Engineer: The target is an anti-sigma factor antagonist: MTVTLGEHNGWSLLRVAGELDMVSAPGVRRAVHELVAEGRRSLVLDLSEVEFCDSTGIGMLVAARRLMRSCAGRMRLVLPARESHVNRVLAAMGVRRLFDIHPDPDTATLERPQDDLGERPVRRSA

The starting binder is a nanobody: QVQLVESGGGLVQPGGSLRLSCAASGFSSFFLARAWFRQAPGKEREGVSWLNTITGRTTYVDSVKDRFTISRHNANNTVYLQMNMLKPEDTAIYYCAASRSTTGTSGEGGYAYWGQGTQVTVSS

Predicted structure:
Amino acid sequence: MTVTLGEHNGWSLLRVAGELDMVSAPGVRRAVHELVAEGRRSLVLDLSEVEFCDSTGIGMLVAARRLMRSCAGRMRLVLPARESHVNRVLAAMGVRRLFDIHPDPDTATLERPQDDLGERPVRRSA
Amino acid sequence: QVQLVESGGGLVQPGGSLRLSCAASGFSSFFLARAWFRQAPGKEREGVSWLNTITGRTTYVDSVKDRFTISRHNANNTVYLQMNMLKPEDTAIYYCAASRSTTGTSGEGGYAYWGQGTQVTVSS
């Protein structure tokens, strides 16, 4: 399992490759907690290179969503292949509809998130 | 704006111990890989110890196994290198390094963030 942390257009981008399971999920969850602790409120989890995922990995995704919601943050997933293992596991566990899913990181970060440092602005759509 | 600052170096007798610290500060100071490198006079910089913050896995170059321990303090982004049973051959400038990726981090090329170094001298 490999992980890369980047930033694009105001989003924190966490890319995971390989396995998302009992061994790897706690570390990814810790990374999300650390980003929130640093004041980051806009997160993209890119799972497009995840080859294996189990229920522990999915449980981590649900927990990360709950954490982001608890701090009024935003969380998006990148899942580019429809027959991907992660998509199939999400569907089988009945939780796919909980997530804001995008086909690639460029699409997921296209819209700049709201500024978290000042007055909460009214969100405008194109 | 991220800074890595080493501390804890100094002069020590053979067989002695030192603990090096590497504090990460600034915006976005969380890293996925942390490592210690060292450079002795007239030699190339070499990796000493590695920490994967995602898995918690630690690795060491053979010459320091069972003598050196890398660790990370739970909440403050500080990484330590506990150095026991020090030998004259451990004399070097010690650098901490950090990466926002766990990929390619066995060599120094995988690290974009570096401290300025702290001198460790083991001499009788």
């Amino acid at each position: 399992m490999t992980v890369t942390l980047g930033e694009h257009n105001g989003w924190s981008l966490l890319r995971v490759a390989g396995e998302l399971d009992m061994v790897s999920a706690p570390g990814v969850r810790r990374a999300v907690h650390e980003l929130v602790a640093e004041g980051r409120r806009s997160l993209v989890l890119d799972l497009s290179e995840v080859e294996f995922c189990d229920s522990t990995g999915i449980g981590m995704l649900v927990a990360a969503r709950r954490l982001m919601r608890s701090c009024a943050g935003r969380m998006r997933l990148v899942l580019p292949a429809r027959e991907s293992h992660v998509n199939r596991v999400l569907a089988a566990m009945g939780v796919r509809r909980l997530f804001d899913i995008h086909p690639d990181p460029d699409t997921a970060t296209l819209e700049r998130p709201q500024d978290d440092l000042g007055e909460r602005p009214v969100r405008r759509s194109a | 704006q991220v800074q890595l600052v080493e501390s804890g170096g100094g002069l020590v007798q053979p067989g002695g111990s030192l603990r090096l610290s590497c504090a990460a500060s600034g915006f976005s100071s969380f890293f996925l890989a942390r490592a210690w490198f060292r450079q002795a006079p007239g030699k190339e910089r070499e990796g000493v110890s590695w920490l994967n913050t995602i898995t918690g896995r630690t690795t060491y170059v053979d010459s320091v196994k069972d003598r050196f321990t890398i660790s990370r303090h739970n909440a403050n982004n500080t990484v330590y290198l506990q150095m026991n049973m020090l030998k004259p051959e451990d004399t070097a400038i010690y650098y901490c390094a950090a990466s926002r990726s766990t990929t390619g981090t066995s060599g120094e090329g995988g690290y974009a963030y570096w401290g300025q170094g702290t001198q460790v001298t083991v001499s009788s």

Numbering runs sequentially along each chain. How does the binder sit?

Analyst: All structures and binding effects here are computed predictions, not measurements. In CDR3, Arg100 and Thr102 pair backbones with a target strand at Leu5 and Val3, and CDR1's Leu32 lies against that strand. The binder's Phe30 rests on a target helix at Ala31 and Glu34, while framework Arg72 forms a salt bridge with that glutamate.

Engineer: CDR1's Ser28 hydrogen-bonds to target Glu7. Does Ser28His strengthen the binder's hold?

Analyst: No, predicted binding stays roughly where it was. Histidine keeps the bond and meets target Arg40, but binder Phe27 loses its Arg40 contact, perhaps an even trade.

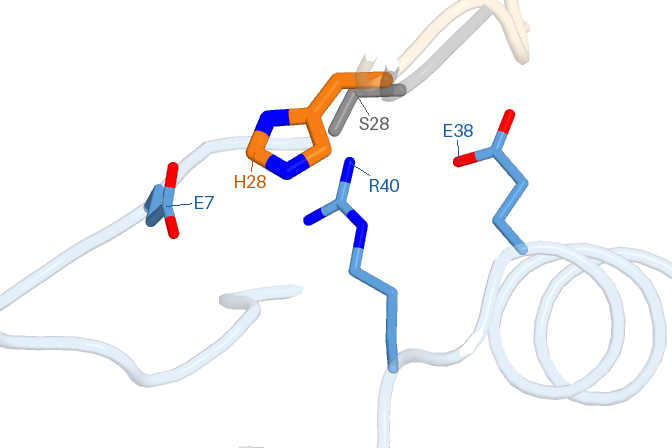
Ser28His beside target Glu7, Glu38 and Arg40, with the old side chain gray, the new one orange and target residues blue. In every panel, a dashed line is a polar contact in that particular model; the text follows the consensus of the predictions, so the two can differ.

Engineer: CDR2's Ile54 sits against target Val3 and Gly27. Does Ile54Val reduce affinity?

Analyst: No, predicted affinity seems steady. Valine keeps both contacts and adds target Met1, so a smaller hydrophobic side chain apparently suffices.

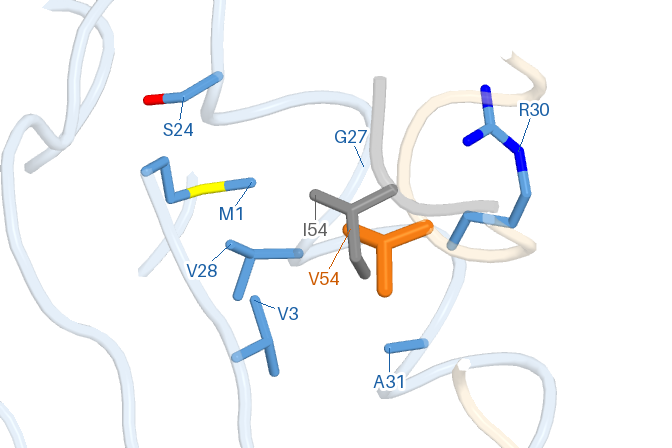
Ile54Val among target residues including Met1, Val3 and Gly27.

Engineer: The backbone of CDR1's Ser29 hydrogen-bonds to target Glu38. How does binding shift, if at all, with Ser29Leu?

Analyst: It shifts downward in the prediction. No reliable pose emerges, so I can only suggest that leucine is too bulky or greasy beside that acid.

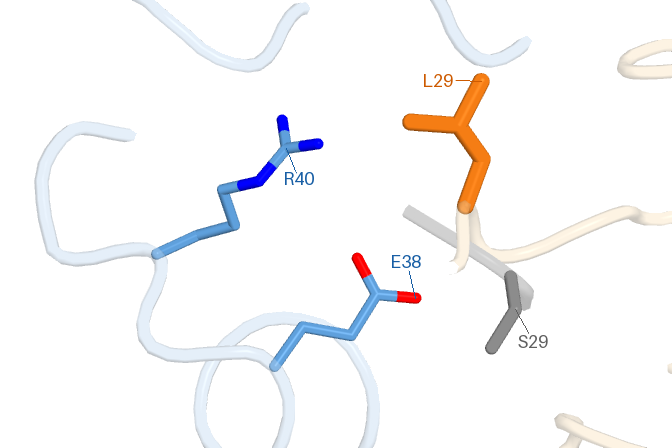
Ser29Leu near target Glu38 and Arg40.

Engineer: Besides pairing backbones, CDR3's Thr102 bonds its hydroxyl to target Val3's backbone. Does Thr102Val strengthen binding?

Analyst: No, modelled binding gets much weaker, and the pose is uncertain. Valine has threonine's shape without the hydroxyl, so it probably gives up a bond and gains nothing in return.

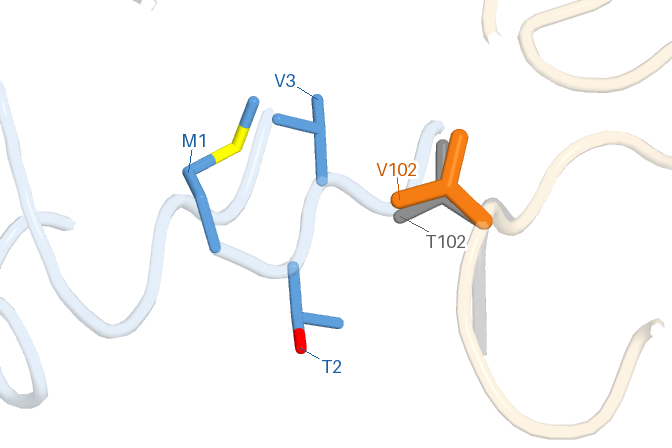
Thr102Val beside target Met1, Thr2 and Val3.

Engineer: CDR3's Ser101 touches target Thr4 and hydrogen-bonds to it. Does Ser101Thr reduce affinity?

Analyst: No, computed affinity seems steady. Threonine retains those contacts and adds a bond to target Val3's backbone, possibly offset by binder Ser28 losing its bond to target Glu7.

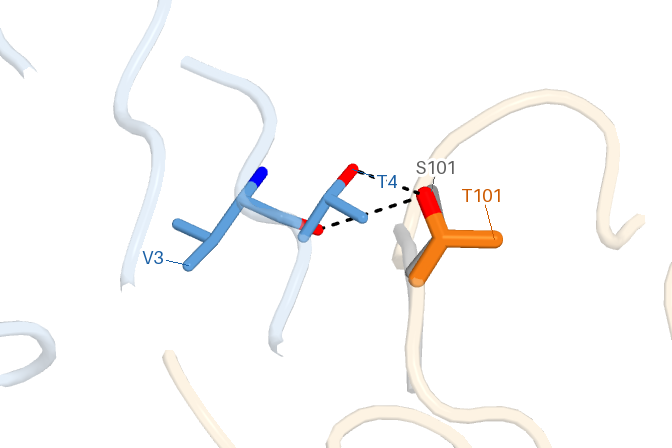
Ser101Thr beside target Val3 and Thr4.

Engineer: Back at binder Ser29, with its backbone bond to target Glu38, how does binding shift with Ser29Trp?

Analyst: It is predicted to fall, with no dependable pose. Together with leucine, that suggests large hydrophobic side chains fit poorly here.

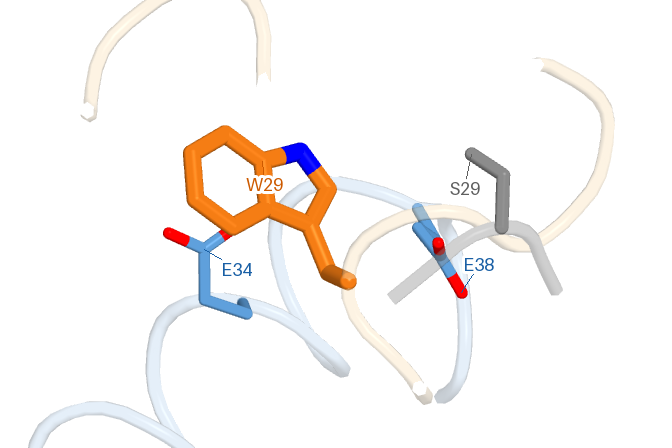
Ser29Trp laid onto the earlier design's pose, near target Glu34 and Glu38.

Engineer: CDR1's Phe27 leans on target Arg40. Does Phe27Gln tighten the hold?

Analyst: No, expected binding stays about the same. Glutamine finds no lasting target contact, so the ring probably contributes little.

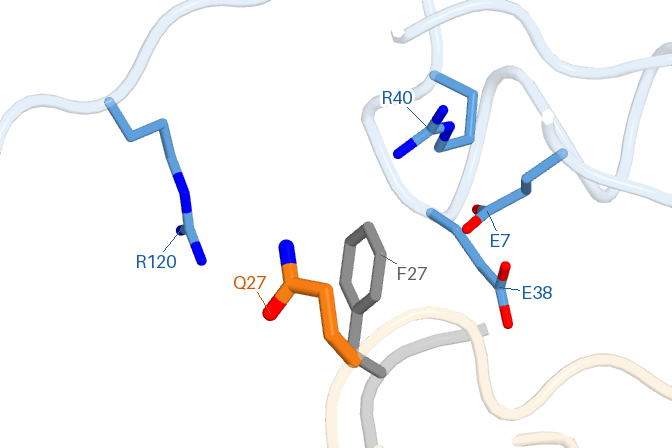
Phe27Gln with target Glu7, Glu38, Arg40 and Arg120.

Engineer: Does Ser29Thr, at that same backbone link to target Glu38, reduce affinity?

Analyst: No, predicted affinity holds. Threonine keeps the link and bonds its hydroxyl to Glu38 too, while binder Ser28 loses its bond to target Glu7. A small polar residue seems tolerated. The starting sequence remains the best design so far.

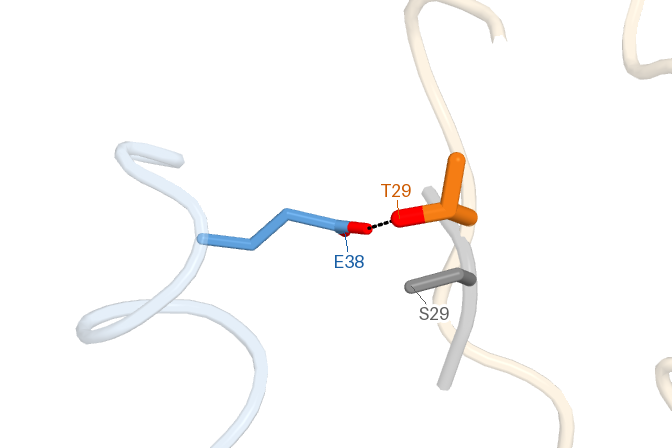
Ser29Thr beside target Glu38.

Engineer: Binder Thr102 holds target Val3 through both backbone and hydroxyl. How does binding shift with Thr102Glu?

Analyst: Predicted binding shifts upward, making this mutant the best design so far. Glutamate only grazes target Val3 and Thr4, but the binder repositions. Its Arg100 gains a salt bridge and its Ser28 a hydrogen bond with target Glu38, and its Thr55 meets target Met1. Binder Phe27, Ser28 and Ser29 let go of target Arg40, Glu7 and Glu38, respectively.

The binder's Ser101 and Thr103 now make the strand pairing. The gain likely comes from this rearrangement, which could explain why glutamate can do without the hydroxyl when valine cannot.

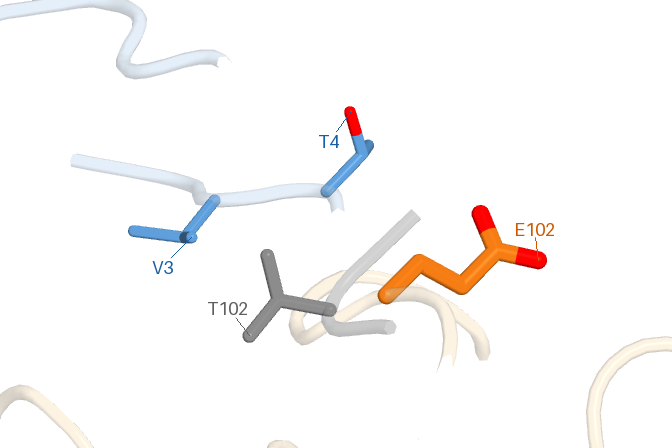
Thr102Glu near target Val3 and Thr4, with the old binder laid onto the new pose.

Engineer: With Glu102 carried forward, CDR3's Thr103 nestles against target Val3 and bonds to its backbone through both backbone and hydroxyl. Does Thr103Leu strengthen binding?

Analyst: No, computed binding gets far weaker, without a trustworthy pose. Leucine lacks the hydroxyl, and its bulk may also disturb the pairing.

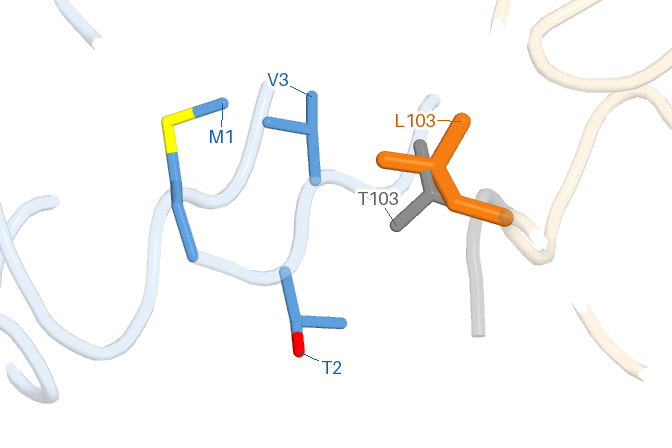
Thr103Leu beside target Met1, Thr2 and Val3.

Engineer: CDR3's Arg100 lies against target Leu5 and bridges to Glu38, though near the target's similarly charged Arg40. Does Arg100Tyr reduce affinity?

Analyst: Yes, predicted affinity drops sharply, and the binder's placement becomes unclear. Losing the salt bridge plausibly costs more than relieving the repulsion saves.

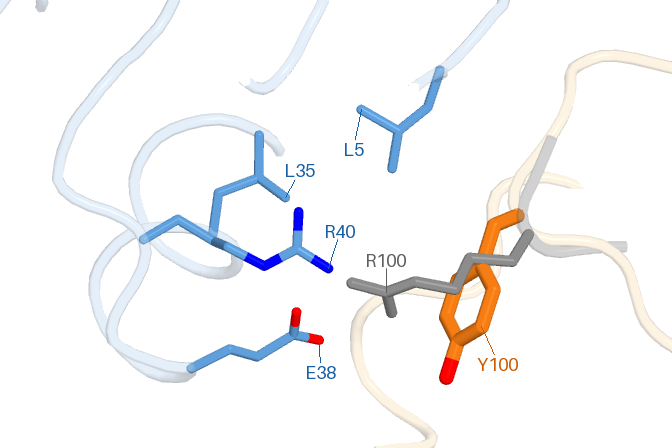
Arg100Tyr laid onto the earlier design's pose, with target Leu5, Leu35, Glu38 and Arg40.

Engineer: Binder Ser101 now pairs backbones with target Leu5. How does binding shift with Ser101Asn?

Analyst: Modelled binding rises, so Asn101 joins Glu102 in the best design so far. Asparagine keeps the pairing, and its side-chain amide also bonds to Leu5's backbone, which may help secure the loop.

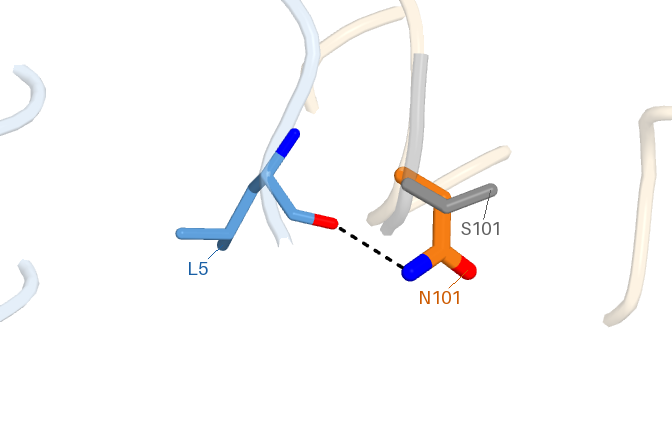
Ser101Asn beside target Leu5.

Engineer: Does Asn101Thr, replacing the amide that bonds to target Leu5, strengthen the hold?

Analyst: No, predicted binding is about level, and Asn101 stays. Threonine keeps only the backbone pairing, so the amide's bond cannot fully explain asparagine's advantage over serine.

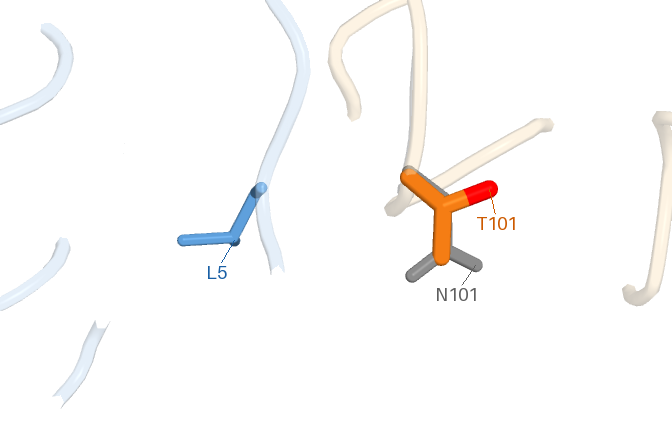
Asn101Thr beside target Leu5.

Engineer: Binder Thr103 still meets target Val3 through packing, backbone pairing and its hydroxyl. Does Thr103Ile reduce affinity?

Analyst: Yes, expected affinity falls steeply. Isoleucine preserves the packing and pairing, but the hydroxyl bond disappears, and binder Ile54 loses touch with target Val3. As with leucine, the missing hydroxyl is a likely cause, though added bulk may contribute.

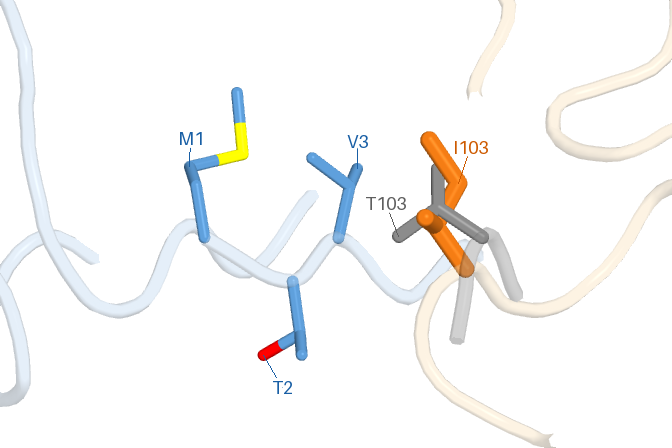
Thr103Ile beside target Met1, Thr2 and Val3.

Engineer: Binder Glu102 only brushes target Val3 and Thr4. How does binding shift with Glu102Ser?

Analyst: It shifts upward in the prediction, and the edit is kept. Serine touches the same residues just as lightly, so the contacts don't explain the gain.

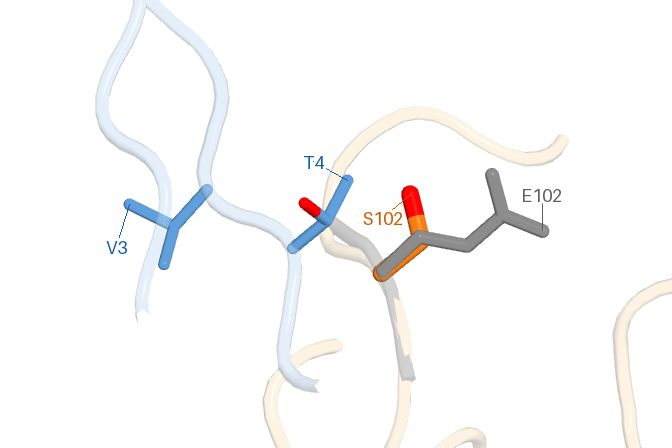
Glu102Ser near target Val3 and Thr4.

Engineer: Which design is best overall?

Analyst: The one differing from the start by Ser101Asn and Thr102Ser, the latter reached through glutamate. It is predicted to bind far better than the start, with a confidently modelled interface: QVQLVESGGGLVQPGGSLRLSCAASGFSSFFLARAWFRQAPGKEREGVSWLNTITGRTTYVDSVKDRFTISRHNANNTVYLQMNMLKPEDTAIYYCAASRNSTGTSGEGGYAYWGQGTQVTVSS

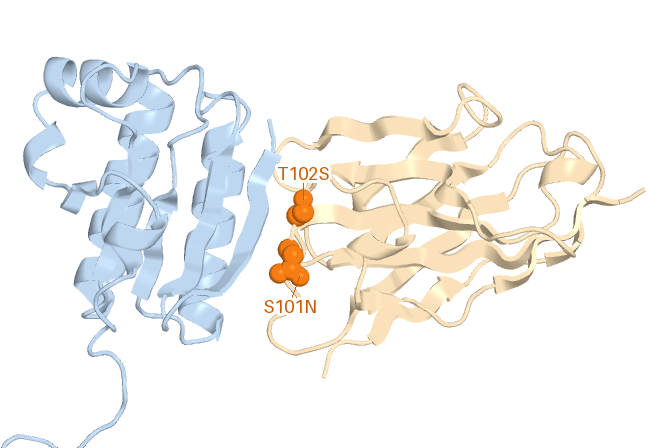
The final complex, with the target pale blue, the binder pale orange and the side chains from Ser101Asn and Thr102Ser as orange spheres.

Engineer: What does this target want from a binder?

Analyst: The predictions favor a CDR3 that hydrogen-bonds along the target strand, with Thr103 and its hydroxyl at target Val3, and asparagine or threonine at binder position 101 facing target Leu5. Between them, position 102 hardly makes contact and does best with serine. Binder Arg100 supplies a positive charge for target Glu38.

Hydrophobic packing surrounds this: binder Phe30 on the helix, Leu32 on the strand and Ile54 between them, although the first two are untested by edits. CDR2's Asn52, Thr53 and Thr55, also untested, add contacts around target Met1, Ser24 and Arg30.

The predictions argue against larger hydrophobic residues at binder position 103 and tyrosine at 100. In the starting pose they also disfavor valine at 102 and bulky hydrophobic residues at 29, while the edits at 27, 28 and 54 make little difference.